Q: The target is the repressor LexA, with this sequence: MDDFYQIIGKNIEKYRKLKRISAEELGRRVGLTKKTIRRYETGEIRIINDRVIAIADALGIDPALLYEGTDIVEPVEELTKLPIVGAVSCGNGVLAYQEIEGYEEVPTSWLNGGEYFFVRARGDSMINARIMDGDLLLIRRQEDVESGEIAAVLIDDEIVLKRVYKTNGTIILQSENPKYQPIVLQKSDMKNVRIIGKLKKVVLNF

The starting design is a 72-residue minibinder: QLSNEERREFFKKVISLYLKMIEAIKEGKESSGEEIISYISSNKGKIKSYELSRLLRKMKKEQKKLEKKLNQ

A model of the two together, with the target as the first chain:
């Protein structure tokens, strides 16, 4: 059968040996016997998801490495861990993260200079941009965006996503859902409204 | 190349098939995960490395919910 499970088992053994960890010690870390570890390594037992994660954690590796070479996964990319920001503060023009809700990883190749963070999408205000509740939004920290771009905007201490349009000294902040009214501002009215970053990528919630 | 909408449905289906497999195993039926692997392979869009860890965590979470409902 089962090149799939044999490949996973070979990867477990490969990374266990690279880490200089015996099958007995790996078993101790994950609450399994040496024999059970060896049976996973040979593919005799078809490993399920929670065991793959537990083994990867015990080896200190990305679980994606255990699936490498299977026909369901693209080659492993270098990843960078970024904070999921729930709240920010702005004192003296300095943006500081106030609530970190967790961390998630993205390909390092997505990060082209600058500072990045995630914001979790809430509600349906950006549904026409195919951004759904719970999606993670990769934001490049910057204080402005070009007209037509989607920005993370701080409005009365809340981070929201808006498409930004600029015309003749007027800034229009529009939800990507027609049931929400656009916010129309003059440059002089931007004291309680601040662009804090540009949307670069959407990481899907499923 | 899948749209975001198609990609969401793809992952929802993968998770659904995974849970179906878990239920079959809990009922004492044989299951090899072949339906899941075949589904992923037939979609011409393999799982990206950054998606895999998220998918695995989601599957673990959904499995725990299922097991609670089955009193396991």
């Amino acid at each position: 059968m089962d090149d799939f499970y044999q490949i996973i088992g070979k990867n477990i053994e490969k990374y266990r040996k690279l880490k200089r960890i015996s099958a007995e010690e790996l078993g101790r870390r994950v609450g399994l016997t040496k024999k059970t570890i060896r049976r996973y390594e040979t593919g005799e037992i078809r490993i399920i998801n929670d065991r793959v994660i537990a083994i990867a954690d015990a080896l200190g590796i990305d679980p994606a490495l255990l699936y490498e070479g299977t026909d369901i996964v693209e080659p492993v990319e270098e990843l960078t861990k970024l904070p999921i920001v729930g709240a920010v503060s702005c004192g003296n023009g300095v943006l500081a993260y106030q609530e970190i809700e967790g961390y998630e990883e993205v390909p390092t190749s997505w990060l082209n200079g600058g500072e990045y963070f995630f914001v979790r999408a809430r509600g349906d205000s950006m549904i026409n941009a195919r951004i759904m509740d719970g999606d993670l939004l990769l934001i490049r920290r910057q204080e402005d965006v070009e007209s037509g771009e989607i920005a993370a905007v701080l409005i009365d201490d809340e981070i929201v996503l808006k498409r930004v349009y600029k015309t003749n000294g007027t800034i229009i902040l529009q939800s990507e859902n027609p049931k929400y009214q656009p916010i129309v501002l003059q440059k002089s009215d931007m004291k309680n409204v601040r662009i804090i970053g540009k949307l670069k990528k959407v990481v899907l919630n499923f | 190349q899948l749209s975001n909408e198609e990609r969401r449905e793809f992952f929802k289906k993968v998770i659904s098939l995974y849970l179906k497999m878990i239920e079959a195993i809990k009922e004492g039926k044989e299951s090899s995960g072949e339906e899941i692997i075949s589904y992923i392979s037939s979609n011409k869009g393999k799982i990206k490395s950054y998606e895999l860890s998220r998918l695995l965590r989601k599957m673990k979470k959904e499995q725990k919910k299922l097991e609670k409902k089955l009193n396991q």

How does it sit on LexA?

A: All structures and outcomes here are computed predictions, with no experimental measurement behind them. The binder's first helix meets LexA's Arg130, Asp135, Leu204 and Phe206, while its second lies against the target's N-terminus. The following loop pairs with the backbone of LexA's Ile72 and Glu74. The third helix covers a broad surface, including the target's Tyr67, Glu104 and Phe206. This design is the first template, meaning the best so far, on which each mutant is built and against which it is judged.

Q: What happens with Ile47Arg and Leu55Trp?

A: The binder's Ile47 makes the loop's backbone hydrogen bonds, and Leu55, in the third helix, rests against LexA's Phe206. The mutant underperforms the template by a wide margin in silico. No reliable binding arrangement emerges. Arginine may disturb the loop, or tryptophan may crowd the phenylalanine, but their effects cannot be separated.

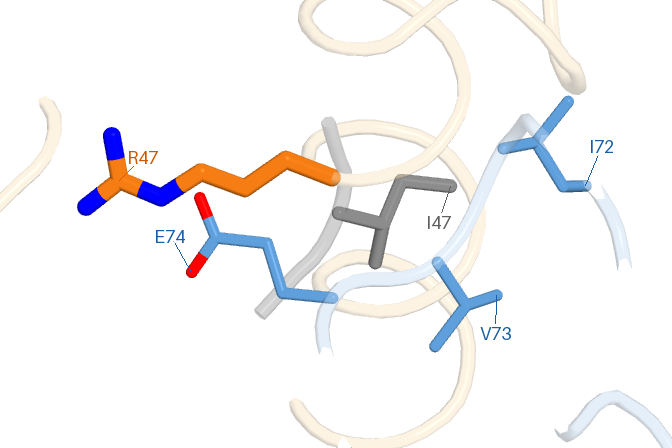
Ile47Arg is overlaid on the template's pose, with the old side chain gray, the new one orange, and LexA's Ile72, Val73 and Glu74 blue. Each close-up shows one of several predicted models, with close polar atoms joined by dashes; the discussion ignores those that don't recur across predictions.

Q: And Phe11Met with Leu55Gly?

A: Phe11, in the binder's first helix, shares LexA's Phe206 with Leu55. This pair also underperforms badly in silico, and its placement on the target is uncertain. Glycine removes a side chain and tends to loosen helices, while methionine replaces an aromatic ring, so together they probably weaken the hydrophobic seat for Phe206.

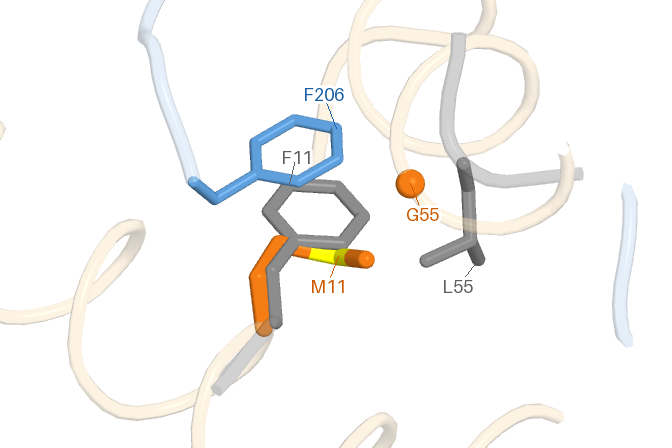
Phe11Met and Leu55Gly are overlaid on the template's pose beside LexA's Phe206.

Q: How about Lys46Tyr with Arg54Tyr?

A: The binder's loop residue Lys46 lies along LexA's Asp71, Ile72 and Val73, hydrogen bonding to the Asp71 backbone. Arg54, in the third helix, forms a salt bridge with the target's Glu104, touches Val203 and hydrogen bonds to the Leu204 backbone. In silico, the mutant greatly underperforms the template. It cannot be placed with confidence, perhaps because tyrosines cannot reproduce these polar links, though either mutation could be responsible.

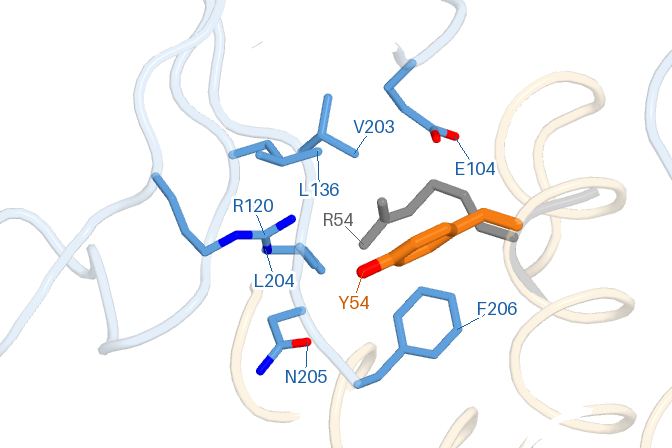
Arg54Tyr is shown among LexA residues including Glu104, Val203, Leu204 and Phe206.

Q: What do Ser31Tyr and Ser49Ala do?

A: Ser31, in the loop before the binder's second helix, has no lasting target contact. Ser49, at the start of the third, touches LexA's Val76 and hydrogen bonds to the Glu77 backbone. The mutant outperforms the template in silico and replaces it. Tyr31 only grazes the target's Arg46, and Ala49 its Ala64. Elsewhere, the binder's Gln63 gains a hydrogen bond to LexA's Asp50, while binder residues Ile15 and Arg57 lose their contacts with the target's Phe206 and Glu104, respectively. The binder may settle differently, but neither mutation can take the credit alone.

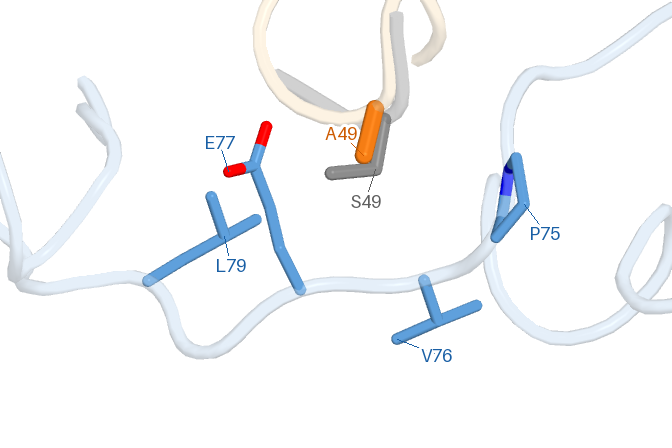
Ser49Ala is shown with LexA's Pro75, Val76, Glu77 and Leu79.

Q: What about Lys60Ala?

A: Lys60, in the binder's third helix, leans on LexA's Ile53. The mutant strongly outperforms in silico and becomes the template. Alanine just brushes the target's Asn49 and Ile53. The binder's Arg54 shifts its packing from LexA's Phe206 to Val203, and the binder's Leu56 leaves Ile53. Removing a long, charged side chain beside a hydrophobic residue plausibly lets the helix sit more comfortably.

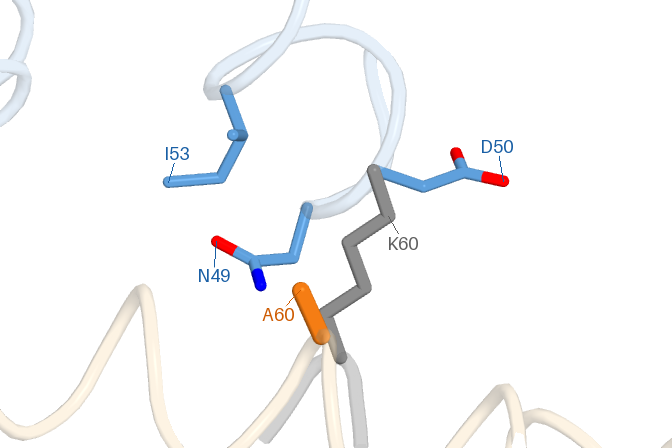
Lys60Ala is shown with LexA's Asn49, Asp50 and Ile53.

Q: And Lys48Pro?

A: Lys48, in the loop before the binder's third helix, forms a salt bridge with LexA's Glu74. In silico this mutant outperforms the template, so the mutation is carried forward. Proline gives up the charge pairing and rests against Glu74. It may stiffen the loop next to the backbone hydrogen bonds.

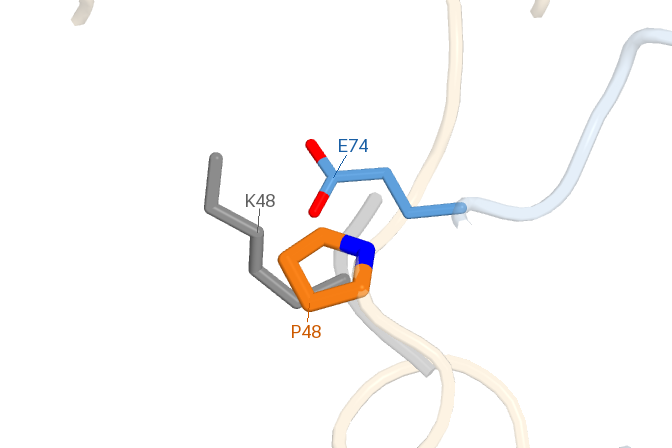
Lys48Pro is shown beside LexA's Glu74.

Q: How do Arg54Lys and Leu55Val fare together?

A: The binder's Arg54 holds LexA's Glu104, Val203 and the Leu204 backbone, while Leu55 meets the target's Phe206. The pair underperforms in silico. Lysine keeps the salt bridge and packing but loses the backbone hydrogen bond, and valine scarcely reaches Phe206. The binder's Arg8 also loses a hydrogen bond to LexA's Asn205 backbone. Reach seems to matter here, though the mutations' separate costs are unknown.

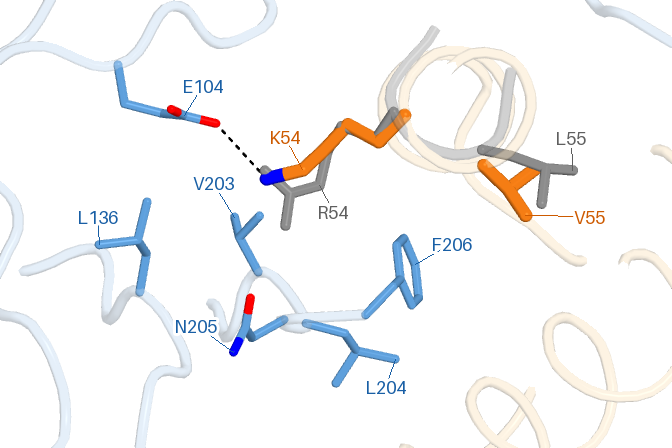
Arg54Lys and Leu55Val are shown among LexA residues including Glu104, Val203, Leu204 and Phe206.

Q: What does Arg54Glu do on its own?

A: It reverses the charge of the binder residue paired with LexA's Glu104. The mutant underperforms the template in silico. Glu54 touches the target's Phe206 but puts a negative charge near Glu104, and the hydrogen bonds to the Leu204 and Asn205 backbones disappear. Repulsion and lost polar links are the likely causes.

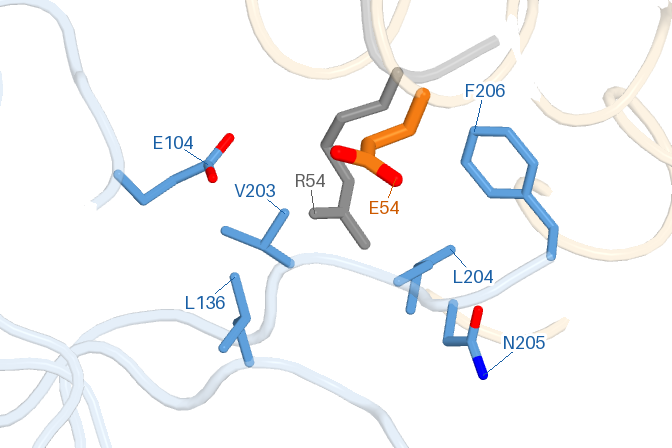
Arg54Glu is shown among LexA residues including Glu104, Leu204, Asn205 and Phe206.

Q: What happens with Ser41Lys?

A: Ser41, in the binder's second helix, has only a faint contact with LexA's Asp71. The mutant matches the template in silico and is not kept. Lysine stays just as marginal, forming no salt bridge, and packing shifts elsewhere bring no apparent net benefit.

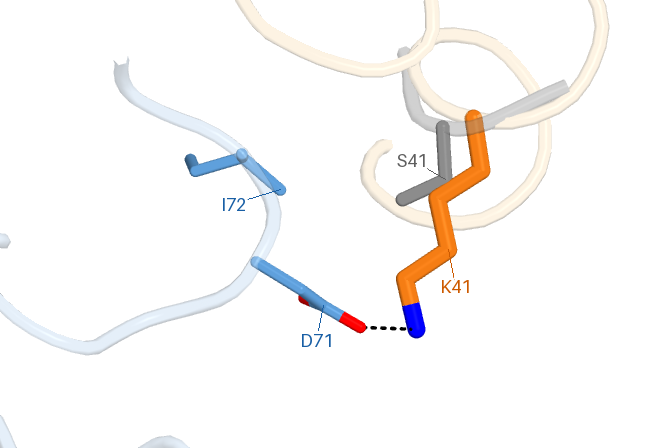
Ser41Lys is shown with LexA's Asp71 and Ile72.

Q: And Ala60Ser?

A: The binder's Ala60 lightly touches LexA's Asn49 and Ile53. Performance in silico is about level, so alanine stays. Serine makes the same light contacts, suggesting that the earlier gain comes from removing lysine and that either small, neutral residue will do.

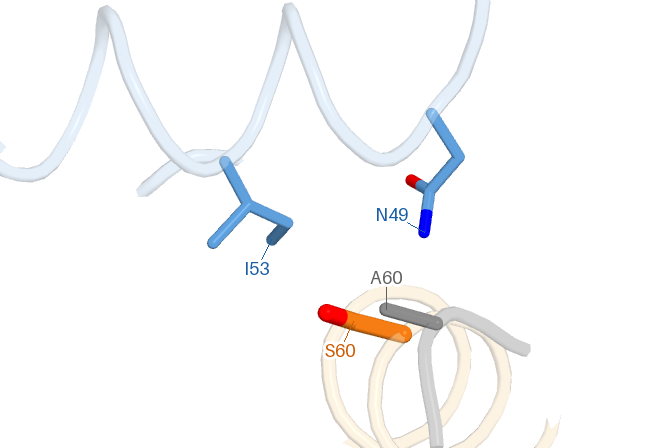
Ala60Ser is shown with LexA's Asn49 and Ile53.

Q: What about Tyr18Asn?

A: Tyr18, in the binder's first helix, lies against LexA's Asn49. This mutant roughly ties in silico, leaving the template in place. Asparagine hardly reaches Asn49, and the binder's Leu56 loses its packing there too, so those contacts appear to contribute little.

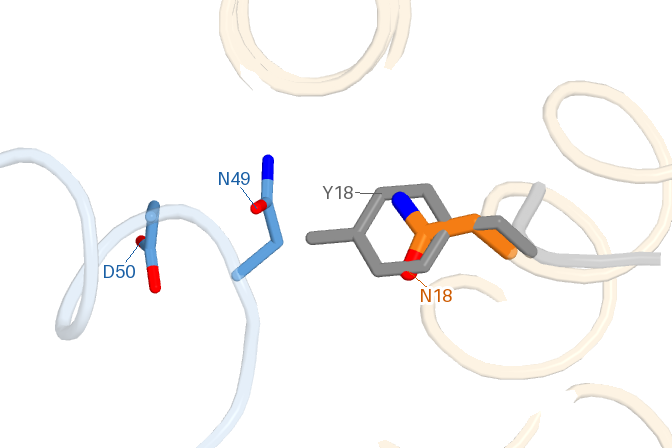
Tyr18Asn is shown with LexA's Asn49 and Asp50.

Q: How does Glu34Asp fare?

A: Glu34, in the binder's second helix, touches LexA's Met1. The mutant performs much like the template in silico and is not adopted. Aspartate keeps that contact and adds a salt bridge with the target's Arg46. The new pairing may do little more than repay the cost of displacing water from the charges.

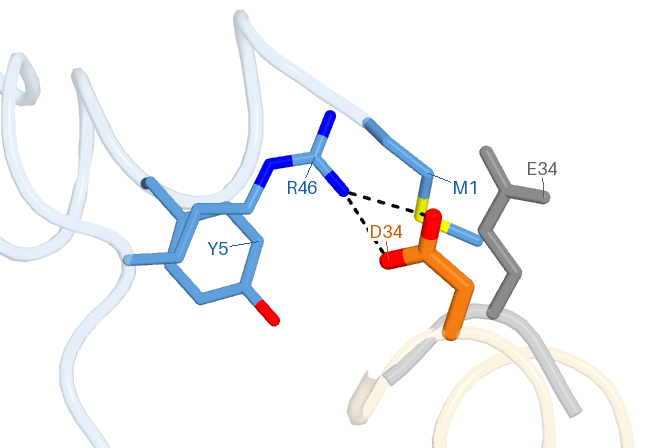
Glu34Asp is shown with LexA's Met1, Tyr5 and Arg46.

Q: What if Ser41Lys is combined with Pro48Lys?

A: The binder's Ser41 skims LexA's Asp71, and Pro48 rests on the target's Glu74. In silico the pair is on a par with the template, which stays. Lys41 grazes LexA's Asp71 and Ile72, while Lys48 grazes its Val73 and Glu74 without restoring the salt bridge. Proline's advantage may therefore depend on context; the contacts do not explain why reverting it has no clear cost here.

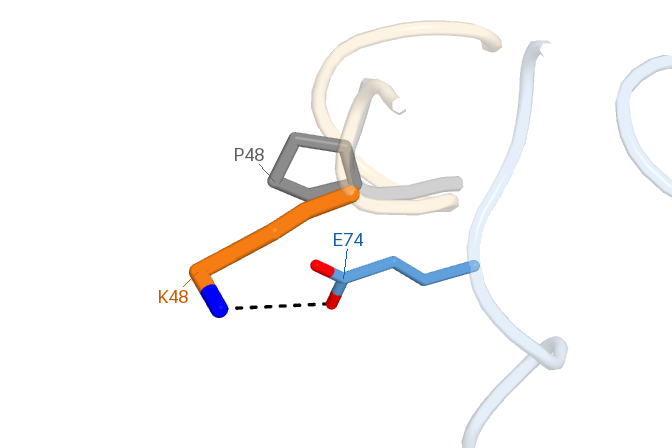
Pro48Lys is shown beside LexA's Glu74.

Q: What does Arg57Phe do?

A: In this template, Arg57 of the third helix forms a salt bridge with LexA's Asp57 and lies against its Pro63. The mutant underperforms in silico. Phenylalanine touches the target's Pro63 and Ile53, but that hydrophobic contact apparently cannot make up for the lost charge pairing.

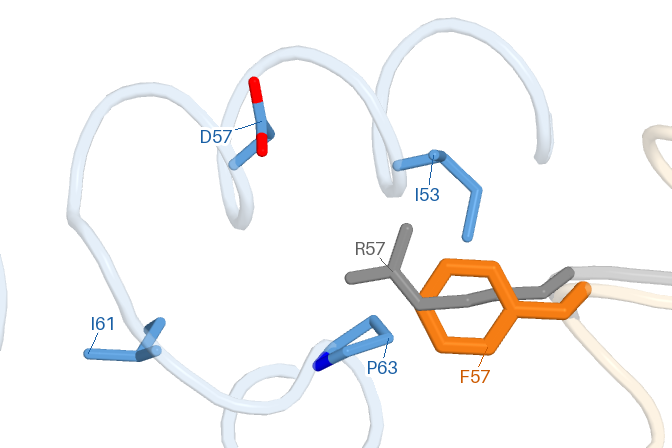
Arg57Phe is shown with LexA's Ile53, Asp57, Ile61 and Pro63.

Q: And Ile37Leu?

A: Ile37, in the binder's second helix, sits against LexA's Met1 and Phe4. The outcome in silico is essentially unchanged, and isoleucine stays. Leucine loses Met1 but keeps Phe4, which suggests that either hydrophobic shape serves.

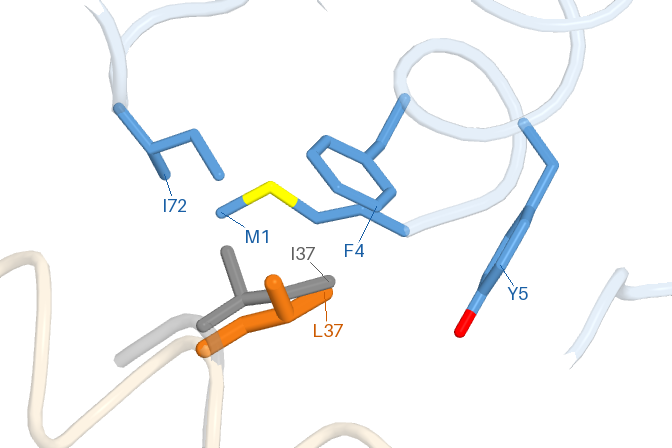
Ile37Leu is shown with LexA's Met1, Phe4, Tyr5 and Ile72.

Q: Which design is best overall?

A: The one carrying Ser31Tyr, Lys48Pro, Ser49Ala and Lys60Ala: QLSNEERREFFKKVISLYLKMIEAIKEGKEYSGEEIISYISSNKGKIPAYELSRLLRKMAKEQKKLEKKLNQ

It far outperforms the start in silico, with a confidently predicted interface. In this model, its Tyr31 hydrogen bonds to LexA's Arg46 backbone and touches Ile48, while its Ala49 rests on the target's Val76.

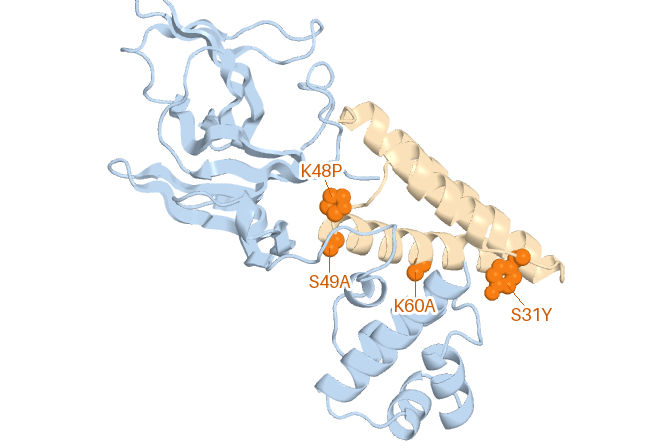
The final complex shows LexA in pale blue and the binder in pale orange, with side chains that differ from the start as orange spheres.

Q: So what does LexA want from a binder?

A: The predictions favor arginines at binder positions 54 and 57, facing LexA's Glu104 and Asp57, with Arg54 also reaching the target's backbone. They favor a small, neutral residue at 60. They also appear to favor the binder's hydrophobic Phe11 and Leu55 around LexA's Phe206, and Lys46 and Ile47 along the target's Asp71 to Glu74, although that evidence comes from paired mutations. Tyr31 and Ala49 help the binder as a pair, and Pro48 helps in at least one setting. The binder's Arg8, Tyr50, Leu52 and Leu56 make extensive modelled contacts but are untested, while positions 18, 34, 37 and 41 tolerate the substitutions tried.

The predictions argue against an acid at 54, phenylalanine at 57 and lysine at 60, and suggest caution about changing the size of the side chain at 55.